Side-chain replacements in a minibinder for a bacterial four helix bundle protein

The target was a four helix bundle protein from bacteria, and the starting design was a helical minibinder of 63 residues.

Target sequence: MGTMDKFRFLNWEMYNDAQDLFSIVLKVVRDLPKEYRFEFGSQIIRSCLSVVLNIAEGSGKSSDRELNRYFDIALGSLFEVLASVDTLKRNKLLTESEFSDIFQRVDHISNQIGGFKRSISRRKS

Starting design: MTELEKLKNFLIEVVLEIDDIEKLMNFVPGFIIVVVATKSMNEEEKKKTIDEFRKELEEAKAQ

Folding the sequences together gives this model.
Amino acid sequence: MGTMDKFRFLNWEMYNDAQDLFSIVLKVVRDLPKEYRFEFGSQIIRSCLSVVLNIAEGSGKSSDRELNRYFDIALGSLFEVLASVDTLKRNKLLTESEFSDIFQRVDHISNQIGGFKRSISRRKS
Amino acid sequence: MTELEKLKNFLIEVVLEIDDIEKLMNFVPGFIIVVVATKSMNEEEKKKTIDEFRKELEEAKAQ
């Protein structure tokens, strides 16, 4: 194990919240009928994994510009997850309760990413 | 297609198929660590690390 700074994202609240979102979304996708699970479902999983991965990769960047680029990709992926889950709800493949839980998690993570980006911008003033 | 992209695709397949929920939840952070750690490796070390993780996924799938 190298220095803890290399893997500092493991302690970030937004990283851990993204991992919790991934776990919830995975359970939803695994419960889909097979005709949706391995095509539409795998794309949702790919988008959700992209959120987690881009937070982790952004943490390793020394420049704020590069970090923000990864966080912008994470935000885009996060919104893809919500849009995909909304499609599932509209087609009665997800309960209202499940959608509400995912919506709140997406909203919270997006606010965390936005807050982090704003905090590093203030340090540059 | 890069070896990491192939590994990611295989990870997605495994997390959709296997029954052991606790193993599934460990593989995702494990993959993230592999991606981060291999950025500083030479190609030989990177391949070895990827192959070791792939083997873990194969073993989980075989059960």

Every structure and every verdict on binding here came from a computer prediction, and none from a measurement.

The starting design lay with its first two helices against the target. Along helix 1, the binder's K8, N9, I12, L16 and E17 followed the target's helical surface from F38 to L49. The binder's V15 rested on the target's L26, and both V15 and I18, in the loop beyond it, made backbone hydrogen bonds with the target's R30. Helix 2 crossed the target from F22 and S23 to L53, A56 and E57, and also met F7 and F9 near the start of the target's chain.

Each mutant was made from the best design up to that point, called the reference, and was compared with it. At the outset the reference was the starting design.

1. The first replacement was K to Y at position 39, in helix 2 of the binder. The lysine lay against the target's E57 and formed a salt bridge with it. This mutant scored far below the reference and was set aside. The prediction could not place it reliably on the target, so there were no tyrosine contacts to interpret. Losing the charge pair was a likely cause, although the bulk of the ring may also have mattered.

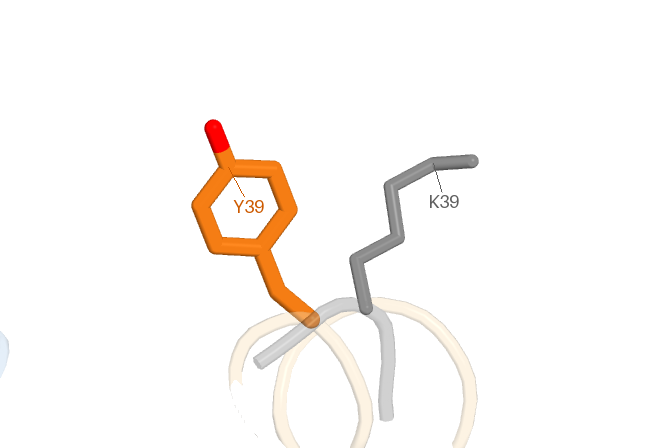
K to Y at position 39, with the old binder overlaid on the new pose and no target residue near enough to draw; close-ups show the old side chain in gray, the new one in orange and target residues in blue. Each close-up shows one of several predicted models, with close polar atoms joined by dashes; the discussion ignores those that don't recur across predictions.

2. In helix 1, E to W at position 17 changed a glutamate that leaned on the target's F38. Predicted affinity was about the same, and the reference kept its glutamate. The tryptophan also lay against F38. Two aromatic rings can pair well, but this contact may have been too exposed to water for the larger surface to add much.

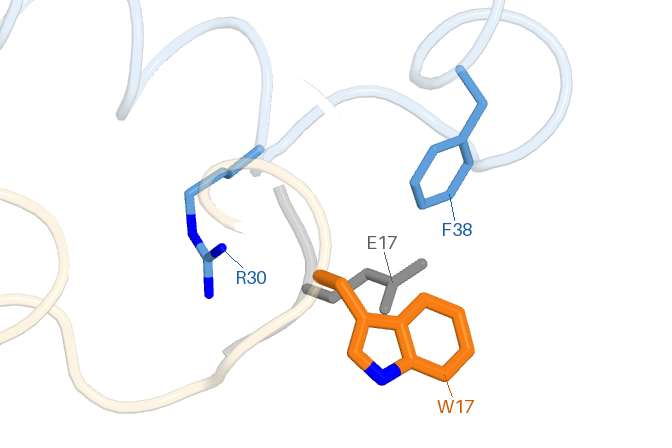
E to W at position 17, shown with the target's R30 and F38.

3. Next came V to W at position 36, in helix 2, where the valine nestled among the target's F7, F9 and A56. The mutant was a much poorer predicted binder, and valine stayed. No trustworthy model of the complex emerged. Both residues are hydrophobic, so size was the probable difficulty: a space that suited a small branched side chain may have had no room for a double ring.

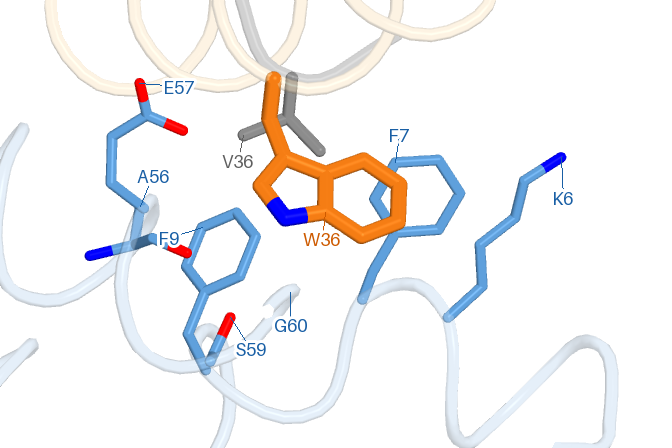
V to W at position 36, with target residues including F7, F9, A56 and E57.

4. The replacement E to L at position 17 returned to the glutamate beside the target's F38, this time with a medium-sized aliphatic side chain. It scored about level with the reference and was not carried forward. Leucine touched F38 just as glutamate and tryptophan had. With acidic, aromatic and aliphatic residues all faring alike, the side chain here seemed to contribute little.

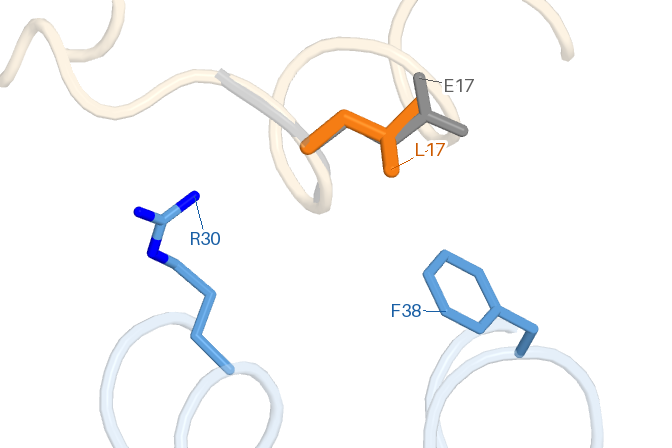
E to L at position 17, beside the target's R30 and F38.

5. One residue earlier in helix 1, L to Q at position 16 altered a leucine that rested on the target's F38 and S42. Predicted affinity was far lower, so the leucine was retained. The mutant's position on the target was too uncertain to read contacts from. Glutamine is close to leucine in size, but its amide needs hydrogen-bond partners, and it was probably costly to shield from water against a phenylalanine ring.

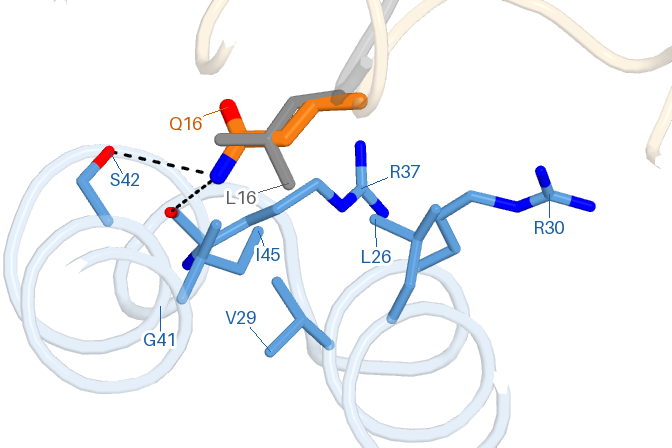
L to Q at position 16, with target residues including V29, R30, S42 and I45.

6. In the middle of helix 2, I to Y at position 32 replaced an isoleucine in contact with the target's F9, V52 and L53. The result was a far poorer predicted binder, and the reference was unchanged. The prediction gave no dependable arrangement of the two proteins. A plausible reading was that the long, rigid tyrosine could not fit where the binder's helix ran close to the target.

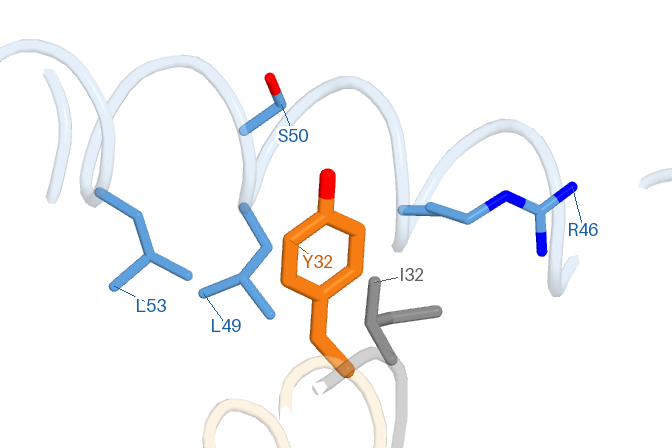
I to Y at position 32, with the old binder overlaid on the new pose and the target's R46, L49, S50 and L53 drawn.

7. The next mutant carried V to E at position 15, in helix 1. The valine touched the target's L26, and its backbone was hydrogen-bonded to the target's R30. This design scored far below the reference and was dropped. Its placement on the target was unreliable. The likely problem was a negative charge pressed against a hydrophobic patch, a cost that the nearby arginine apparently did not repay.

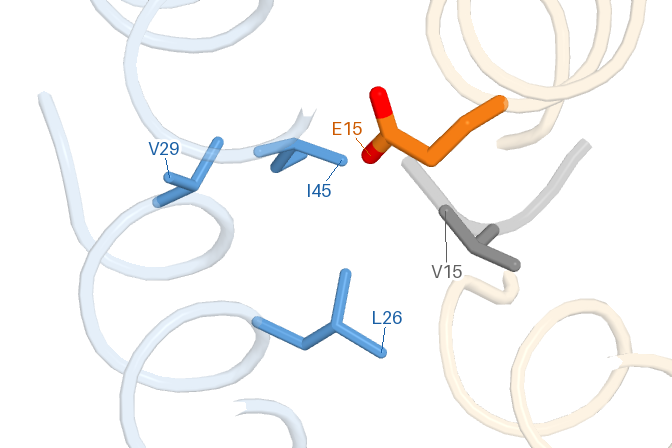
V to E at position 15, shown with the target's L26, V29 and I45.

8. With I to A at position 32, the isoleucine that met the target's F9, V52 and L53 was cut back to a methyl group. Predicted affinity was far higher, and this mutant became the reference. Alanine kept only the contact with F9. Elsewhere, the binder's I12 gained a contact with the target's L49, while the binder's F31 and V35 lost theirs with L49 and L53, respectively. A simple tally of contacts would not explain the gain. Taken with the tyrosine result, it suggested that this site was cramped even for isoleucine, and that a small residue let the helices settle more comfortably.

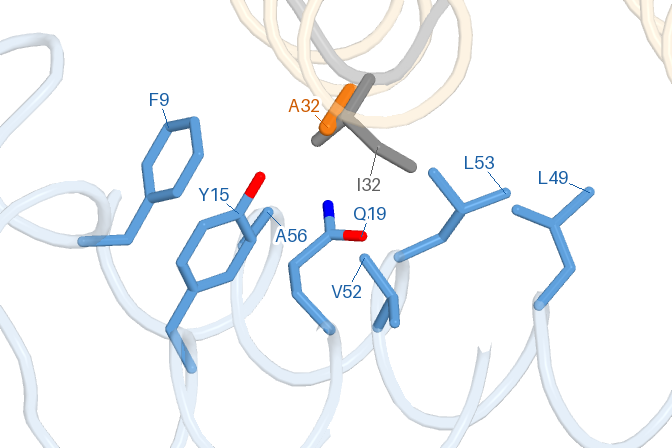
I to A at position 32, with target residues including F9, V52, L53 and A56.

9. The same kind of replacement was then made in helix 1, I to A at position 12. In the new reference this isoleucine sat against the target's S42, I45, R46 and L49. The mutant was a much poorer predicted binder, so isoleucine remained. Alanine only grazed I45, R46 and L49, and the binder's N9 lost its hydrogen bond to R46. The binder's K8 moved away from the like charge of R46 and reached the target's L53, and the binder's L16 picked up V29 and I45, but these shifts did not compensate. Here the isoleucine appeared to fill a space that alanine left empty.

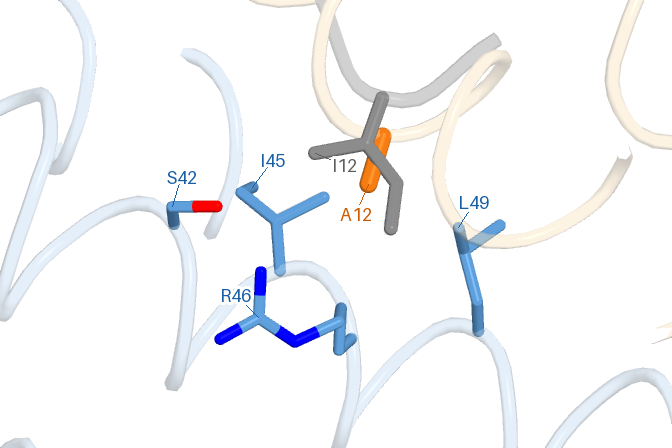
I to A at position 12, among the target's S42, I45, R46 and L49.

10. Next door, L to F at position 11 enlarged a side chain that only brushed the target's L49. It scored below the reference and was not kept. The phenylalanine did make fuller contact with L49, as did the binder's F31, and the binder's V28 reached the target's Q19. These added contacts did not account for the decline, a reminder that touching more of the target need not mean fitting it better.

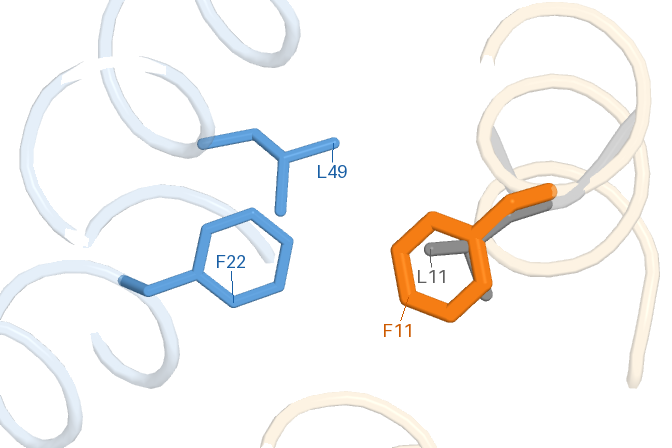
L to F at position 11, shown with the target's F22 and L49.

11. The replacement V to L at position 15 revisited the valine that lay on the target's L26 and made a backbone hydrogen bond with R30. This mutant was a better predicted binder and took over as the reference, now carrying both A32 and L15. Leucine preserved those interactions and also extended to the target's F22. Its extra carbon probably let it cover more of the hydrophobic patch, which would also fit the poor showing of glutamate at this position.

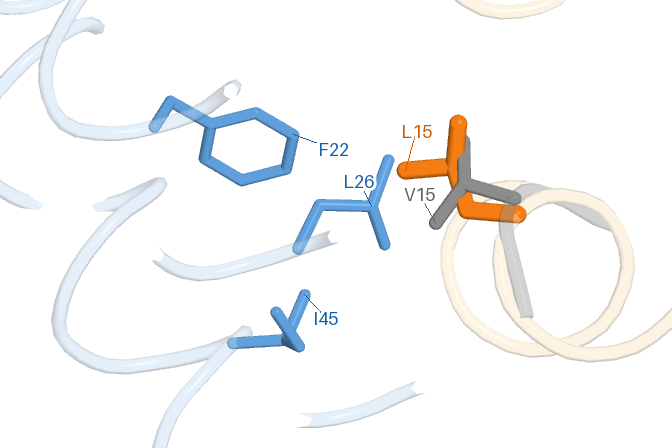
V to L at position 15, with the target's F22, L26 and I45.

12. Earlier in helix 1, N to H at position 9 changed an asparagine that was hydrogen-bonded to the target's R46. Predicted affinity came out far lower, and the asparagine was kept. The modelled complex was too uncertain to show what the histidine did. Histidine can also accept a hydrogen bond, but its larger ring presents the acceptor at a different distance and angle, which may have spoiled the pairing with arginine.

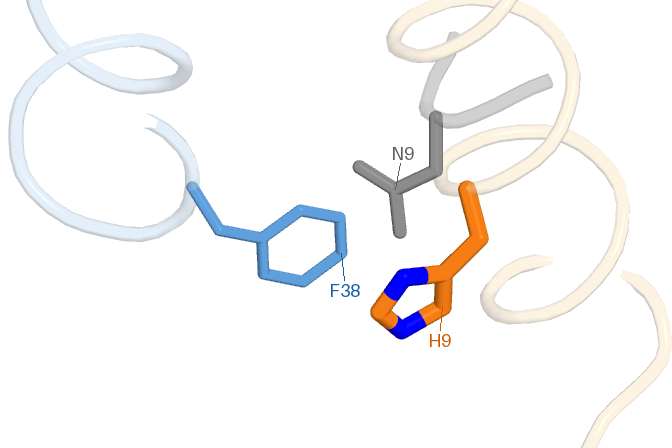
N to H at position 9, with the old binder overlaid on the new pose and the target's F38 drawn.

13. Within helix 2, P to K at position 29 replaced a proline that made only glancing contact with the target's Y15 and Q19. The mutant scored above the reference and succeeded it, adding K29 to the replacements already held. The lysine lay against the target's L10. Farther away, the binder's D19 formed a salt bridge with the target's R30, and the binder's I21 and L24 both met the target's L26. Proline lacks the backbone NH that a helix uses for hydrogen bonding, so removing it may have let helix 2 sit better along its length. This one mutant could not separate that effect from the lysine's own contact.

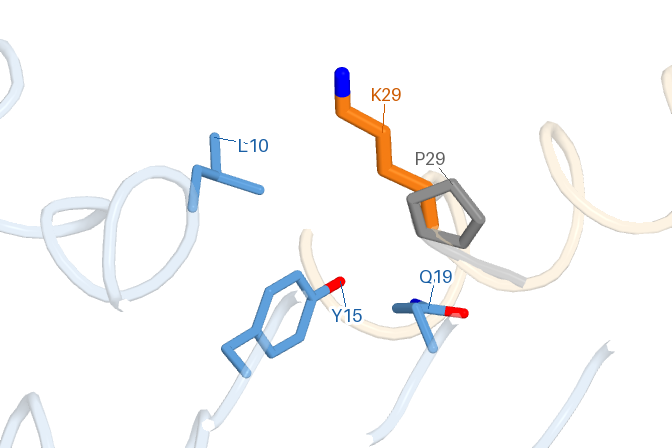
P to K at position 29, shown with the target's L10, Y15 and Q19.

14. In the loop between helices 1 and 2, I to V at position 18 shortened a residue whose backbone was hydrogen-bonded to the target's R30. Predicted affinity was essentially unchanged, and the reference kept isoleucine. Valine made the same hydrogen bond, though the binder's I21 lost its contact with the target's L26. An interaction made through the backbone was presumably indifferent to so modest a change of side chain.

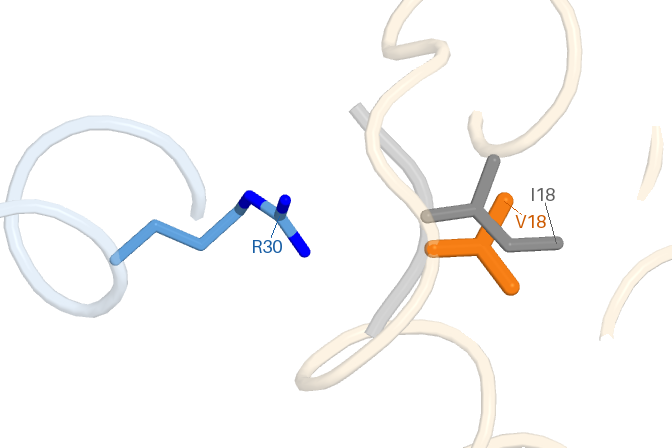
I to V at position 18, beside the target's R30.

15. The replacement E to K at position 56 reversed a charge in helix 3 of the binder, where the glutamate had no consistent contact with the target. The mutant was about as good a predicted binder as the reference, which stayed in place. The lysine found no lasting partner either. The position was probably too far from the interface for its charge to matter.

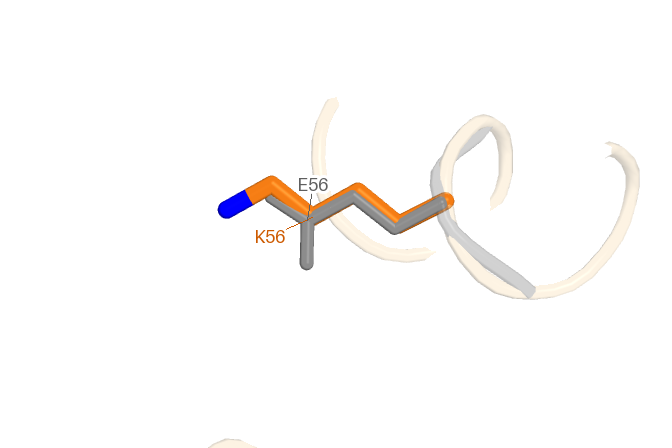
E to K at position 56, with no target residue near enough to draw.

16. Back in helix 2, M to H at position 25 changed a methionine that, in the current reference, stretched across the target's Q19, F22 and S23. This design scored far below the reference, and methionine was retained. Histidine formed a hydrogen bond with S23 but gave up the methionine's close packing, and the binder's I21 slipped away from the target's L26. A flexible, nonpolar chain seemed to follow this surface better than a rigid, polar ring, even one with a hydrogen bond to offer.

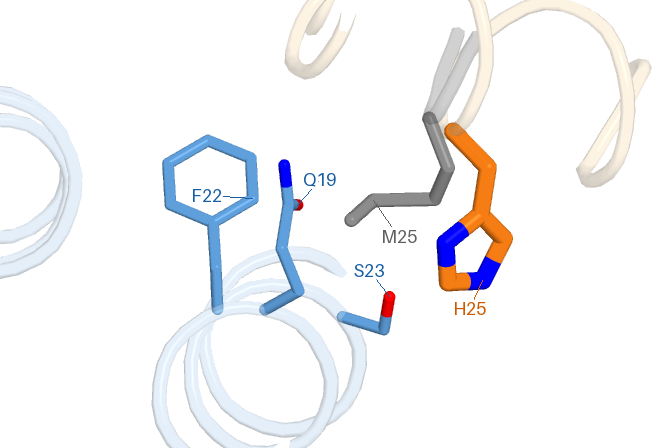
M to H at position 25, with the target's Q19, F22 and S23.

The best design overall was mutant 13, which combined I to A at position 32, V to L at position 15 and P to K at position 29. Its predicted affinity was far higher than that of the starting design, and its interface was modelled with confidence.

Final design: MTELEKLKNFLIEVLLEIDDIEKLMNFVKGFAIVVVATKSMNEEEKKKTIDEFRKELEEAKAQ

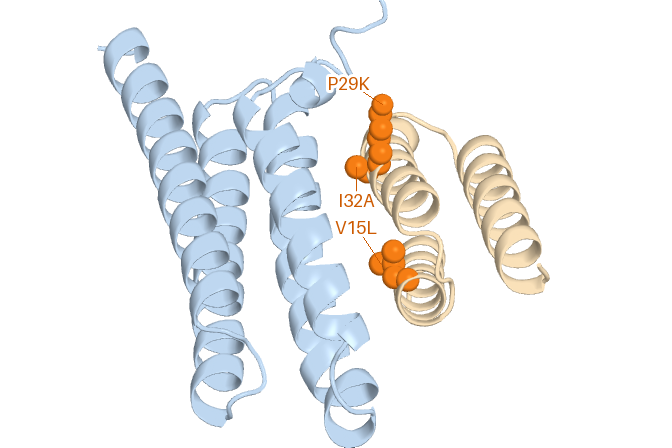
The whole final complex, with the target in pale blue, the binder in pale orange and the side chains that differ from the start as orange spheres.

The predictions favored a binder that covered this target's hydrophobic surface with side chains sized to each site. In helix 1, that meant isoleucine at position 12 against the target's I45 and L49, leucine at 15 across F22 and L26, and leucine at 16 beside F38. In helix 2, it meant methionine at 25 over the target's F22, a small alanine at 32 next to F9, and a compact valine at 36 among F7, F9 and A56. Lysine was preferred to proline at 29.

Around that core, the favored design paired the binder's N9 with the target's R46 and its K39 with the target's E57, and held the target's R30 through backbone hydrogen bonds and a salt bridge from D19. Binder positions 17, 18 and 56 tolerated the replacements tried. The changes to avoid, by these predictions, were polar or charged residues at 15, 16 and 25, large rings at 11, 32 and 36, a much smaller side chain at 12, and swapping the polar partners at 9 and 39 for aromatic rings.